Designing a minibinder against a Psychrobacter outer membrane efflux protein

The site on this outer membrane efflux protein from Psychrobacter is a long, largely helical surface where alanines and larger nonpolar side chains are interspersed with amides, hydroxyls and positive charges. The chemical problem is to cover the nonpolar patches while leaving their polar neighbors either a partner or access to water. The binder is a 64-residue minibinder that lays two helices along this surface.

Target sequence: MASSNAQIRQADLSEIEVSDNLLLLVEKNWHDVNNAQSRYQALQSNVDLAAEVLRLRRLGLQEGVNTTVDVVQAQTQSLKARTEQAQAANDYVQSLAALMQSCGTPLAFNAYLNAADIQLPTLYTE

Starting binder sequence: SEIAKAMLRILKKLQDEHEDEAEEIAEAAKDGGDDDDDDDEDELEEILDLIQQLKTTKEFVESL

The predicted pose of the binder on its target:
Amino acid sequence: MASSNAQIRQADLSEIEVSDNLLLLVEKNWHDVNNAQSRYQALQSNVDLAAEVLRLRRLGLQEGVNTTVDVVQAQTQSLKARTEQAQAANDYVQSLAALMQSCGTPLAFNAYLNAADIQLPTLYTE
Amino acid sequence: SEIAKAMLRILKKLQDEHEDEAEEIAEAAKDGGDDDDDDDEDELEEILDLIQQLKTTKEFVESL
Repeated sequence: MASSNAQIRQADLSEIEVSDNLLLLVEKNWHDVNNAQSRYQALQSNVDLAAEVLRLRRLGLQEGVNTTVDVVQAQTQSLKARTEQAQAANDYVQSLAALMQSCGTPLAFNAYLNAADIQLPTLYTE
Repeated sequence: SEIAKAMLRILKKLQDEHEDEAEEIAEAAKDGGDDDDDDDEDELEEILDLIQQLKTTKEFVESL
């Protein structure tokens, strides 16, 4: 008698644990989307700065005050900045796809997007 | 879906851009033949890792 009741209660607790894990997964994916979007946006100033430094190093090379090494170093920093921002863009797409998968319905997915004011990067739609 | 199409478009553009960059870096290293520039090797590794992640994410989006 007690053994059968304990087996039923353990099955119920297992179902509750699975449901809680799914909700945590959706919430994690939602946070990951927000974090990646914020990181993408924050990295834009680094990309812009590195591009401007590169421009100034090239001008200084033309004027005789910078060396070729200075330009190559600025190119490397510009590439690093763009690579980091691309990583954030990939994290955004990956997390958004994971959110879509975990939400299970378009209605729940749209509700999470609206709550977070999430937007797809527009520079890649053209 | 339209969102998935936009995702794939983003991933393709990023992959194309960074594959071109990786090829340029690898070609420059071949011509230079200089082994003491760790910054170029580290950057190439980061770009190749990014390219692999883009491919994995593309496969995930396509499975939806």

The structures and binding effects described here are a model's predictions, presumably reasonable, and none has been measured. Each step makes one or more substitutions in the template, meaning the best design so far, which at first is the starting binder.

Step 1. L54T changes a leucine in the binder's second helix that rests against target Asn90. The variant's affinity is estimated to be far lower than the template's, and it is not kept. The model cannot place it reliably, so its contacts are unknown. Threonine is shorter, more polar and less suited to a helix, and may fail to provide the packing that leucine does.

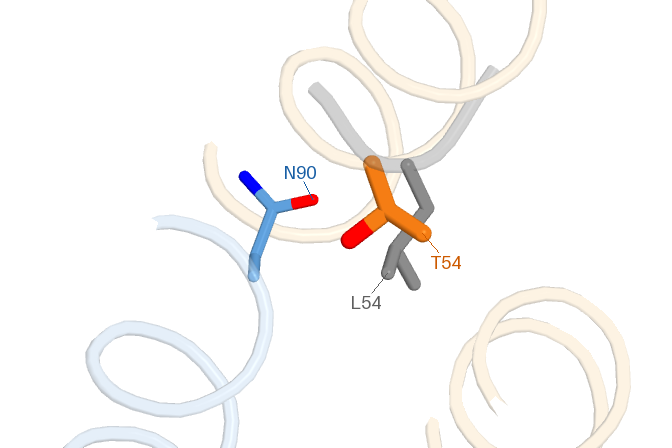
L54T beside target Asn90, with the old side chain in gray, the new one in orange and target residues in blue. Here and below, any dashes link polar atoms that lie close in one sampled model; the text follows the consensus of the predictions, so the two can differ.

Step 2. M7Y replaces a first-helix methionine that packs against target Val93 and Leu96. Predicted binding gets much worse, and Met7 stays. No trustworthy bound structure emerges. A flexible, unbranched methionine can mold itself to this nonpolar patch, whereas a rigid ring with a hydroxyl probably cannot.

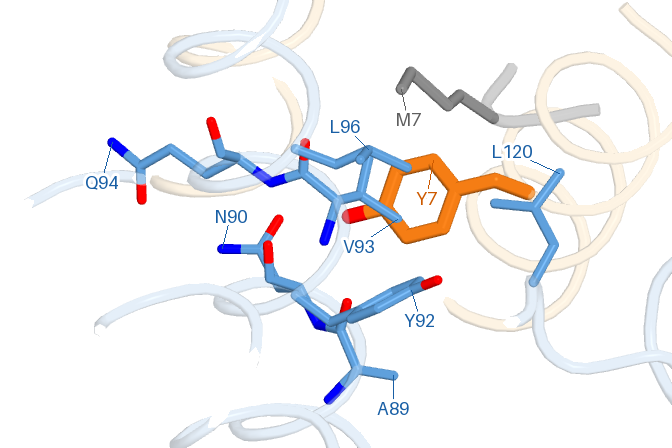
M7Y, laid onto the earlier design's pose, near target Asn90, Tyr92, Val93 and Leu96.

Step 3. I3A, I10L and E46I are made together. In the first helix, binder Ile3 touches target Phe109, and Ile10 touches target Pro121 and Tyr124; in the second, Glu46 grazes target Lys80 and Thr83. The set appears to impair modelled binding and is dropped. Ala3 still meets Phe109, Leu10 shifts to target Leu123, and Ile46 lies on Thr83. Binder Glu43 gains a hydrogen bond to target Thr76, while binder Leu14 loses Tyr124. Looser packing along the first helix could be responsible, but no single substitution can be blamed.

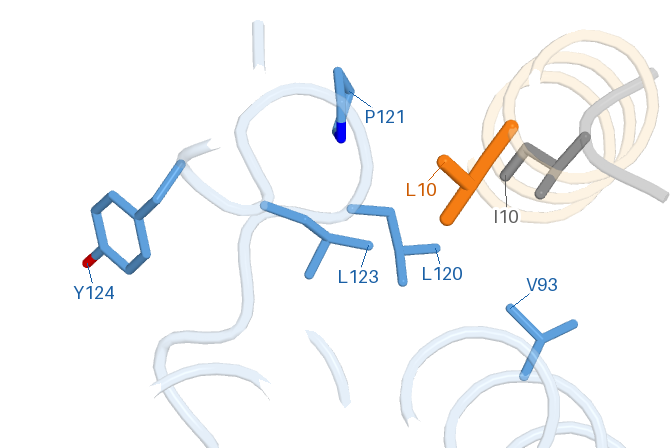
I10L among target Val93, Leu120, Pro121, Leu123 and Tyr124.

Step 4. R9I, L14Q and Q53N alter both helices. Binder Arg9 lies against target Thr125, Leu14 packs on target Ala86 and Tyr124, and Gln53 hydrogen-bonds to target Gln87. Computed binding comes out far weaker than for the template, which is retained. The variant's placement is too uncertain to read. Glutamine puts a polar group into a nonpolar contact, and asparagine may be too short to reach Gln87, but these effects cannot be separated.

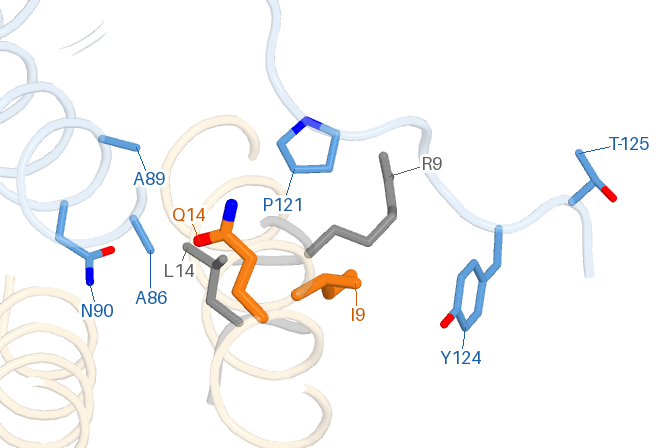
L14Q and R9I with target Ala86, Ala89, Asn90, Tyr124 and Thr125.

Step 5. R9T changes only the binder arginine that touches target Thr125. Predicted affinity holds steady, and the template is unchanged. Thr9 makes no lasting contact with the target, so the arginine's contact seems dispensable. This makes position 9 a less likely culprit in step 4, although isoleucine is not tested alone.

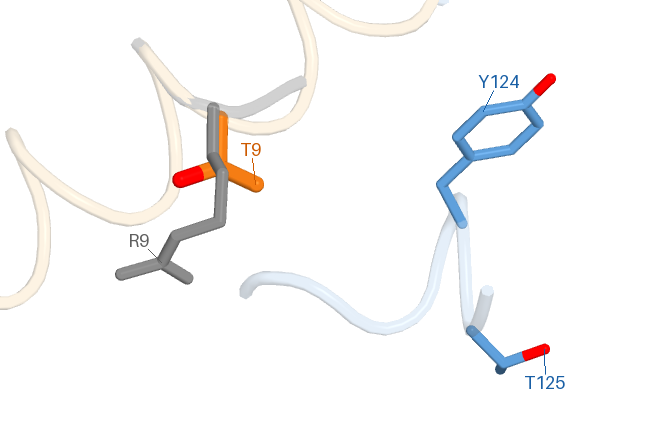
R9T near target Tyr124 and Thr125.

Step 6. E17D in the first helix joins D40V and E59A in the second. None of the three original binder residues has a persistent target contact. The modelled association seems to improve, and this variant becomes the template. Val40 brushes target Val72 and Thr76, while Asp17 and Ala59 stay clear of the target. Binder Glu46 gains a salt bridge to target Lys80, and binder Leu50 loses contact with target Gln87. The added nonpolar contact, or reduced charge repulsion within a very acidic binder, might help; the credit belongs to the set.

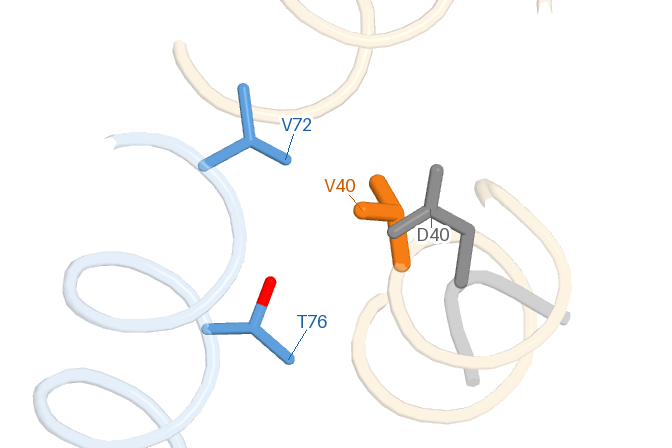
D40V next to target Val72 and Thr76.

Step 7. F60Y adds a hydroxyl to the second-helix ring that covers target Ala97, Ala98 and Gln101. The variant's affinity is estimated to be close to the template's, so Phe60 is retained. Tyrosine keeps those contacts, reaches target Gln94 and hydrogen-bonds to Gln101. The shared ring probably does the useful work, with the new bond merely replacing bonds to water.

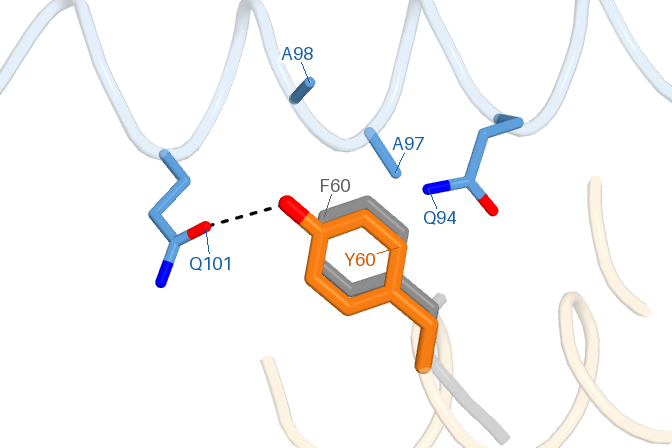
F60Y against target Gln94, Ala97, Ala98 and Gln101.

Step 8. I47F enlarges a second-helix residue that only skims target Leu79 and Thr83. Binding is predicted to get much worse, and the substitution is discarded. Phe47 skims the same residues. Binder Leu14 gains target Ala89 and Leu50 regains target Gln87, while the salt bridge from binder Glu46 to target Lys80 disappears. These shifts do not readily explain so large a loss; the ring may disturb the packing of the binder's own helices.

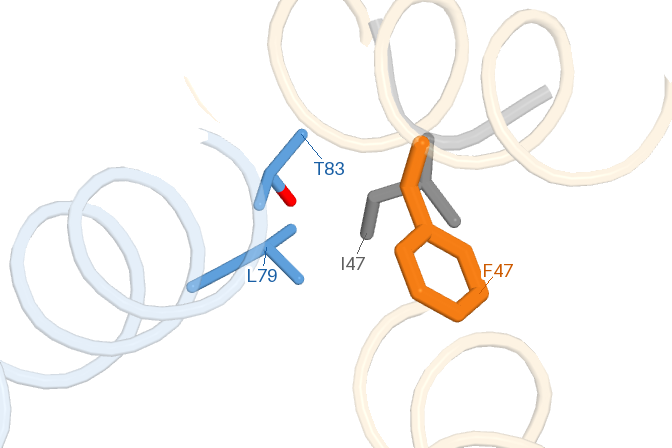
I47F near target Leu79 and Thr83.

Step 9. A6V enlarges a first-helix alanine that has no regular contact with the target. It appears to have no real effect on predicted binding and is not carried forward. Val6 reaches target Tyr124, and binder Arg9 now touches target Glu126. Both lie at the target's C-terminal end, where extra contact seems to be worth little.

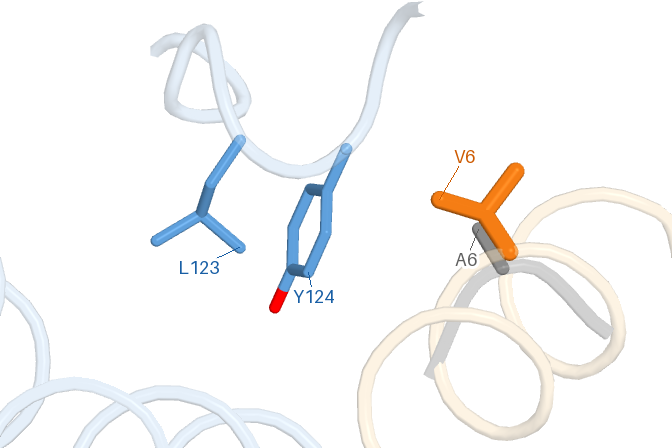
A6V beside target Leu123 and Tyr124.

Step 10. L50K puts a charge in place of the second-helix leucine that sits on target Thr83 and Ala86. Modelled binding comes out much weaker than for the template, so Leu50 stays. The model finds no convincing way to dock the variant. Lysine would probably have to bury its charge against small, uncharged side chains that cannot compensate for the water it gives up.

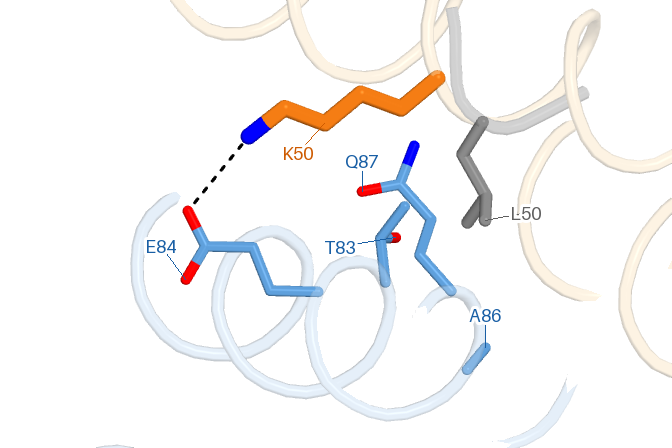
L50K among target Thr83, Glu84, Ala86 and Gln87.

Step 11. E46Y replaces the binder glutamate that forms a salt bridge with target Lys80. Computed affinity stays about level, and the template keeps Glu46. Tyr46 packs against target Thr83 and Glu84 instead. Either this packing offsets the lost ion pair, or the pair contributes little to begin with.

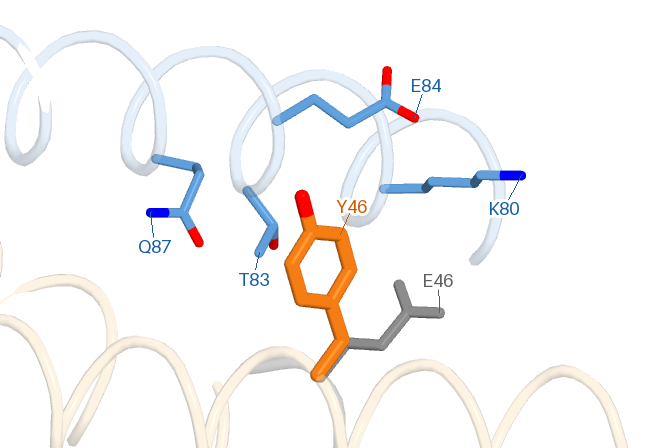
E46Y with target Lys80, Thr83, Glu84 and Gln87.

Step 12. M7I, L11M and L14M exchange nonpolar residues along the first helix. In the template, binder Met7 spans target Val93, Leu96, Ala97 and Met100, Leu11 touches Val93, and Leu14 touches Ala86. The predicted association deteriorates sharply, and the set is dropped. Ile7 retains only Val93, both new methionines keep their predecessors' partners, and binder Leu50 picks up target Gln87. Lost reach at position 7 is a plausible cause, consistent with the preference for methionine over tyrosine in step 2, though it is not isolated here.

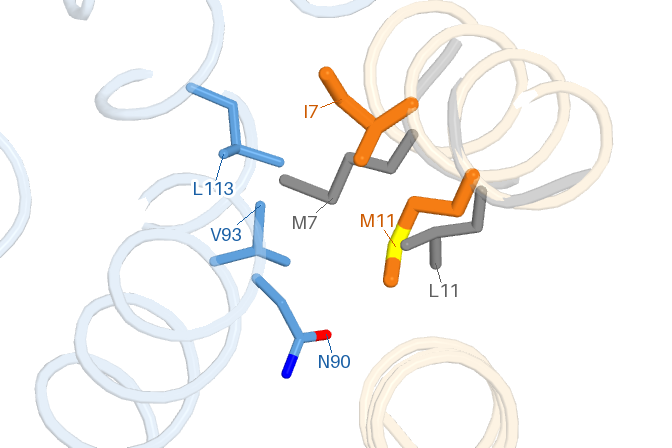
M7I and L11M near target Asn90, Val93 and Leu113, with the old binder laid onto the new pose.

Step 13. L11F, I47V and L50K are combined. Binder Leu11 packs against target Val93, Ile47 lightly touches Leu79 and Thr83, and Leu50 covers Thr83 and Ala86. Affinity is estimated to be far below the template's, and none of the substitutions is kept. There is no dependable model of the complex. L50K alone causes a similar predicted loss in step 10, so little can be learned about Phe11 or Val47.

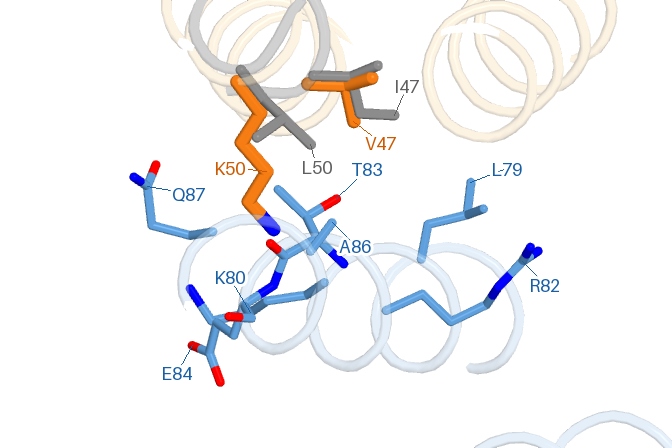
L50K and I47V, laid onto the earlier design's pose, near target Leu79, Lys80, Thr83, Ala86 and Gln87.

Step 14. I25S shrinks a first-helix isoleucine that rests on target Leu79. Predicted binding gets worse, and Ile25 is retained. Ser25 makes only glancing contact with Leu79. A small polar side chain probably leaves uncovered a nonpolar surface that isoleucine shields from water.

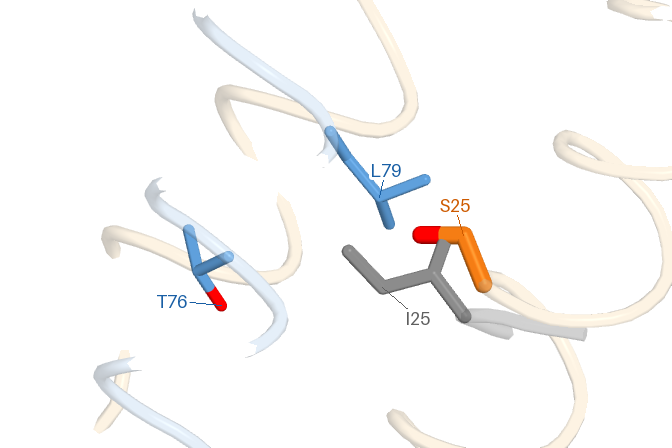
I25S beside target Thr76 and Leu79.

Step 15. E21D shortens a first-helix glutamate that packs against target Leu79 and forms a salt bridge with target Arg82. It appears to improve computed binding, and the variant becomes the template. Asp21 keeps both interactions. Along the same helix, binder Ile10 gains contact with target Pro121, Leu14 gains Ala89, and Glu24 hydrogen-bonds to Gln75. The shorter acid may let the helix settle more snugly while preserving the charge pair.

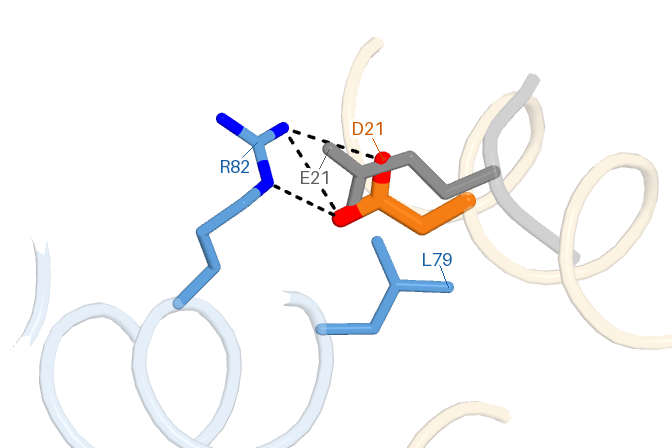
E21D with target Leu79 and Arg82.

Step 16. A4T changes an alanine near the start of the first helix that has no stable target contact. Modelled binding comes out about equal to the template's, and Ala4 stays. Thr4 just reaches target Met100, a touch that is probably too slight to matter.

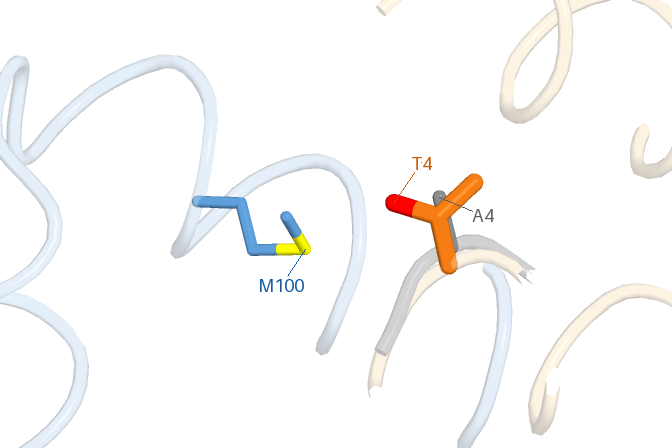
A4T near target Met100.

Step 17. D16Q removes a charge from a first-helix position that does not engage the target. Affinity is predicted to hold steady, and the substitution is not adopted. Gln16 is likewise out of contact, so either polar side chain presumably interacts mostly with water.

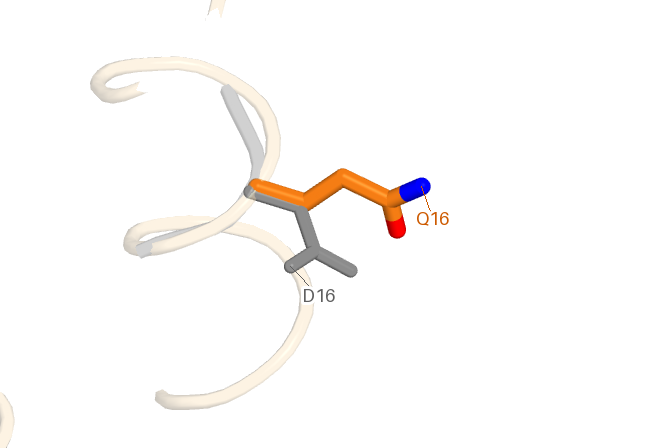
D16Q, with no target residue close enough to be drawn.

Step 18. I10A, H18K and A28V all fall in the first helix. Binder Ile10 packs against target Pro121, His18 meets target Ala86, and Ala28 grazes target Val72 and Gln75. The modelled association seems to hold, and the template stands. Ala10 loses contact, Lys18 keeps Ala86 and hydrogen-bonds to target Thr83, and Val28 packs on Val72. Elsewhere, binder Leu50 trades target Thr83 for Gln87, binder Ile3 loses target Phe109, and binder Ile25 loses target Thr76. Gains and losses may cancel, so the substitutions need not be neutral individually.

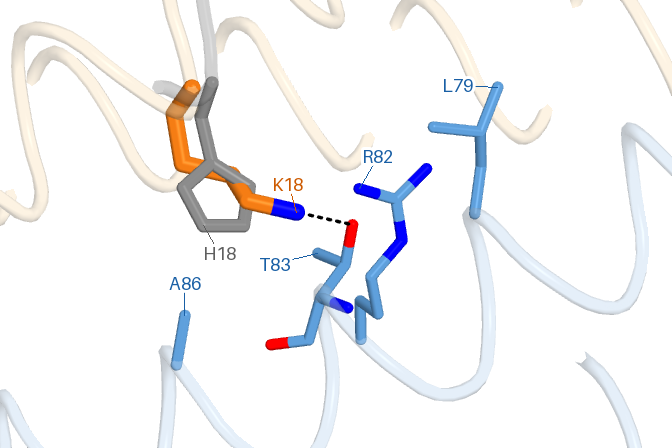
H18K among target Leu79, Arg82, Thr83 and Ala86.

Step 19. S1Y places an aromatic ring at the binder's N-terminus, where serine sits just ahead of the first helix and brushes target Met100. The variant's affinity is estimated to be much lower than the template's, and Ser1 stays. Its bound position is unresolved, and so slight an original contact does not explain the loss. Tyrosine might crowd the target, or lack serine's ability to cap the start of a helix.

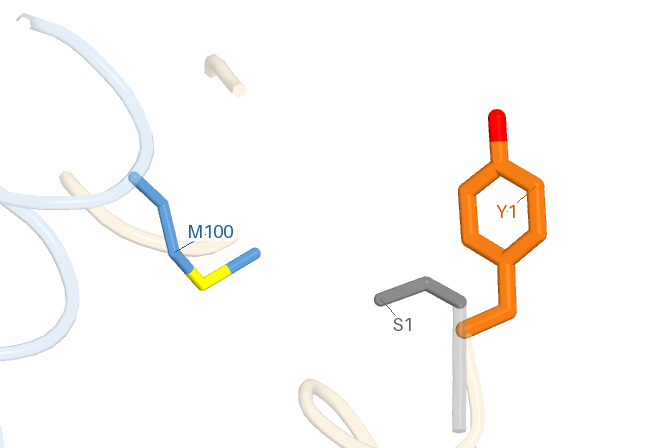
S1Y, laid onto the earlier design's pose, near target Met100.

The best design overall is the template from step 15, carrying E17D, E21D, D40V and E59A. It is predicted to bind far better than the starting binder, and its interface is modelled with confidence.

Final binder sequence: SEIAKAMLRILKKLQDDHEDDAEEIAEAAKDGGDDDDDDVEDELEEILDLIQQLKTTKAFVESL

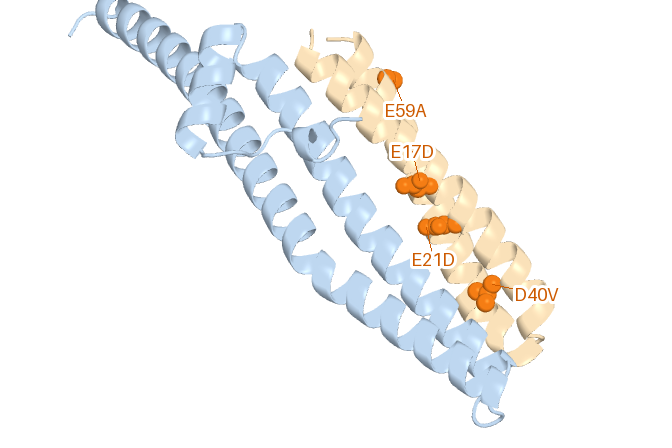
The whole final complex, with the target in pale blue, the binder in pale orange and the side chains that differ from the start as orange spheres.

The predictions favor a binder that lays well-fitted nonpolar side chains along the target from Leu79 to Met100. The clearest preferences are for methionine at binder position 7, spanning target Val93, Leu96, Ala97 and Met100; leucine at 50, over target Thr83 and Ala86; leucine at 54, against target Asn90; and isoleucine at 25, on target Leu79. Binder Leu11 and Leu14 continue this strip, although neither is tested alone. At binder position 60, phenylalanine and tyrosine serve about equally over target Ala97, Ala98 and Gln101.

Among the polar contacts, the predictions favor aspartate over glutamate at binder position 21, facing target Arg82. The final model also has hydrogen bonds from binder Glu24, Glu43, Gln53 and Thr57 to target Gln75, Thr83, Gln87 and Asn90, respectively, whose separate value is unknown. E17D, D40V and E59A are supported only as a group, while binder positions 4, 6, 9, 16 and 46 each tolerate a single substitution.

The predictions argue against putting lysine at binder position 50, small polar residues at 25 or 54, or the aromatic rings tried at 1, 7 and 47. Extra contacts at the margins bring no evident predicted gain, so preserving the fit of the central nonpolar strip comes first.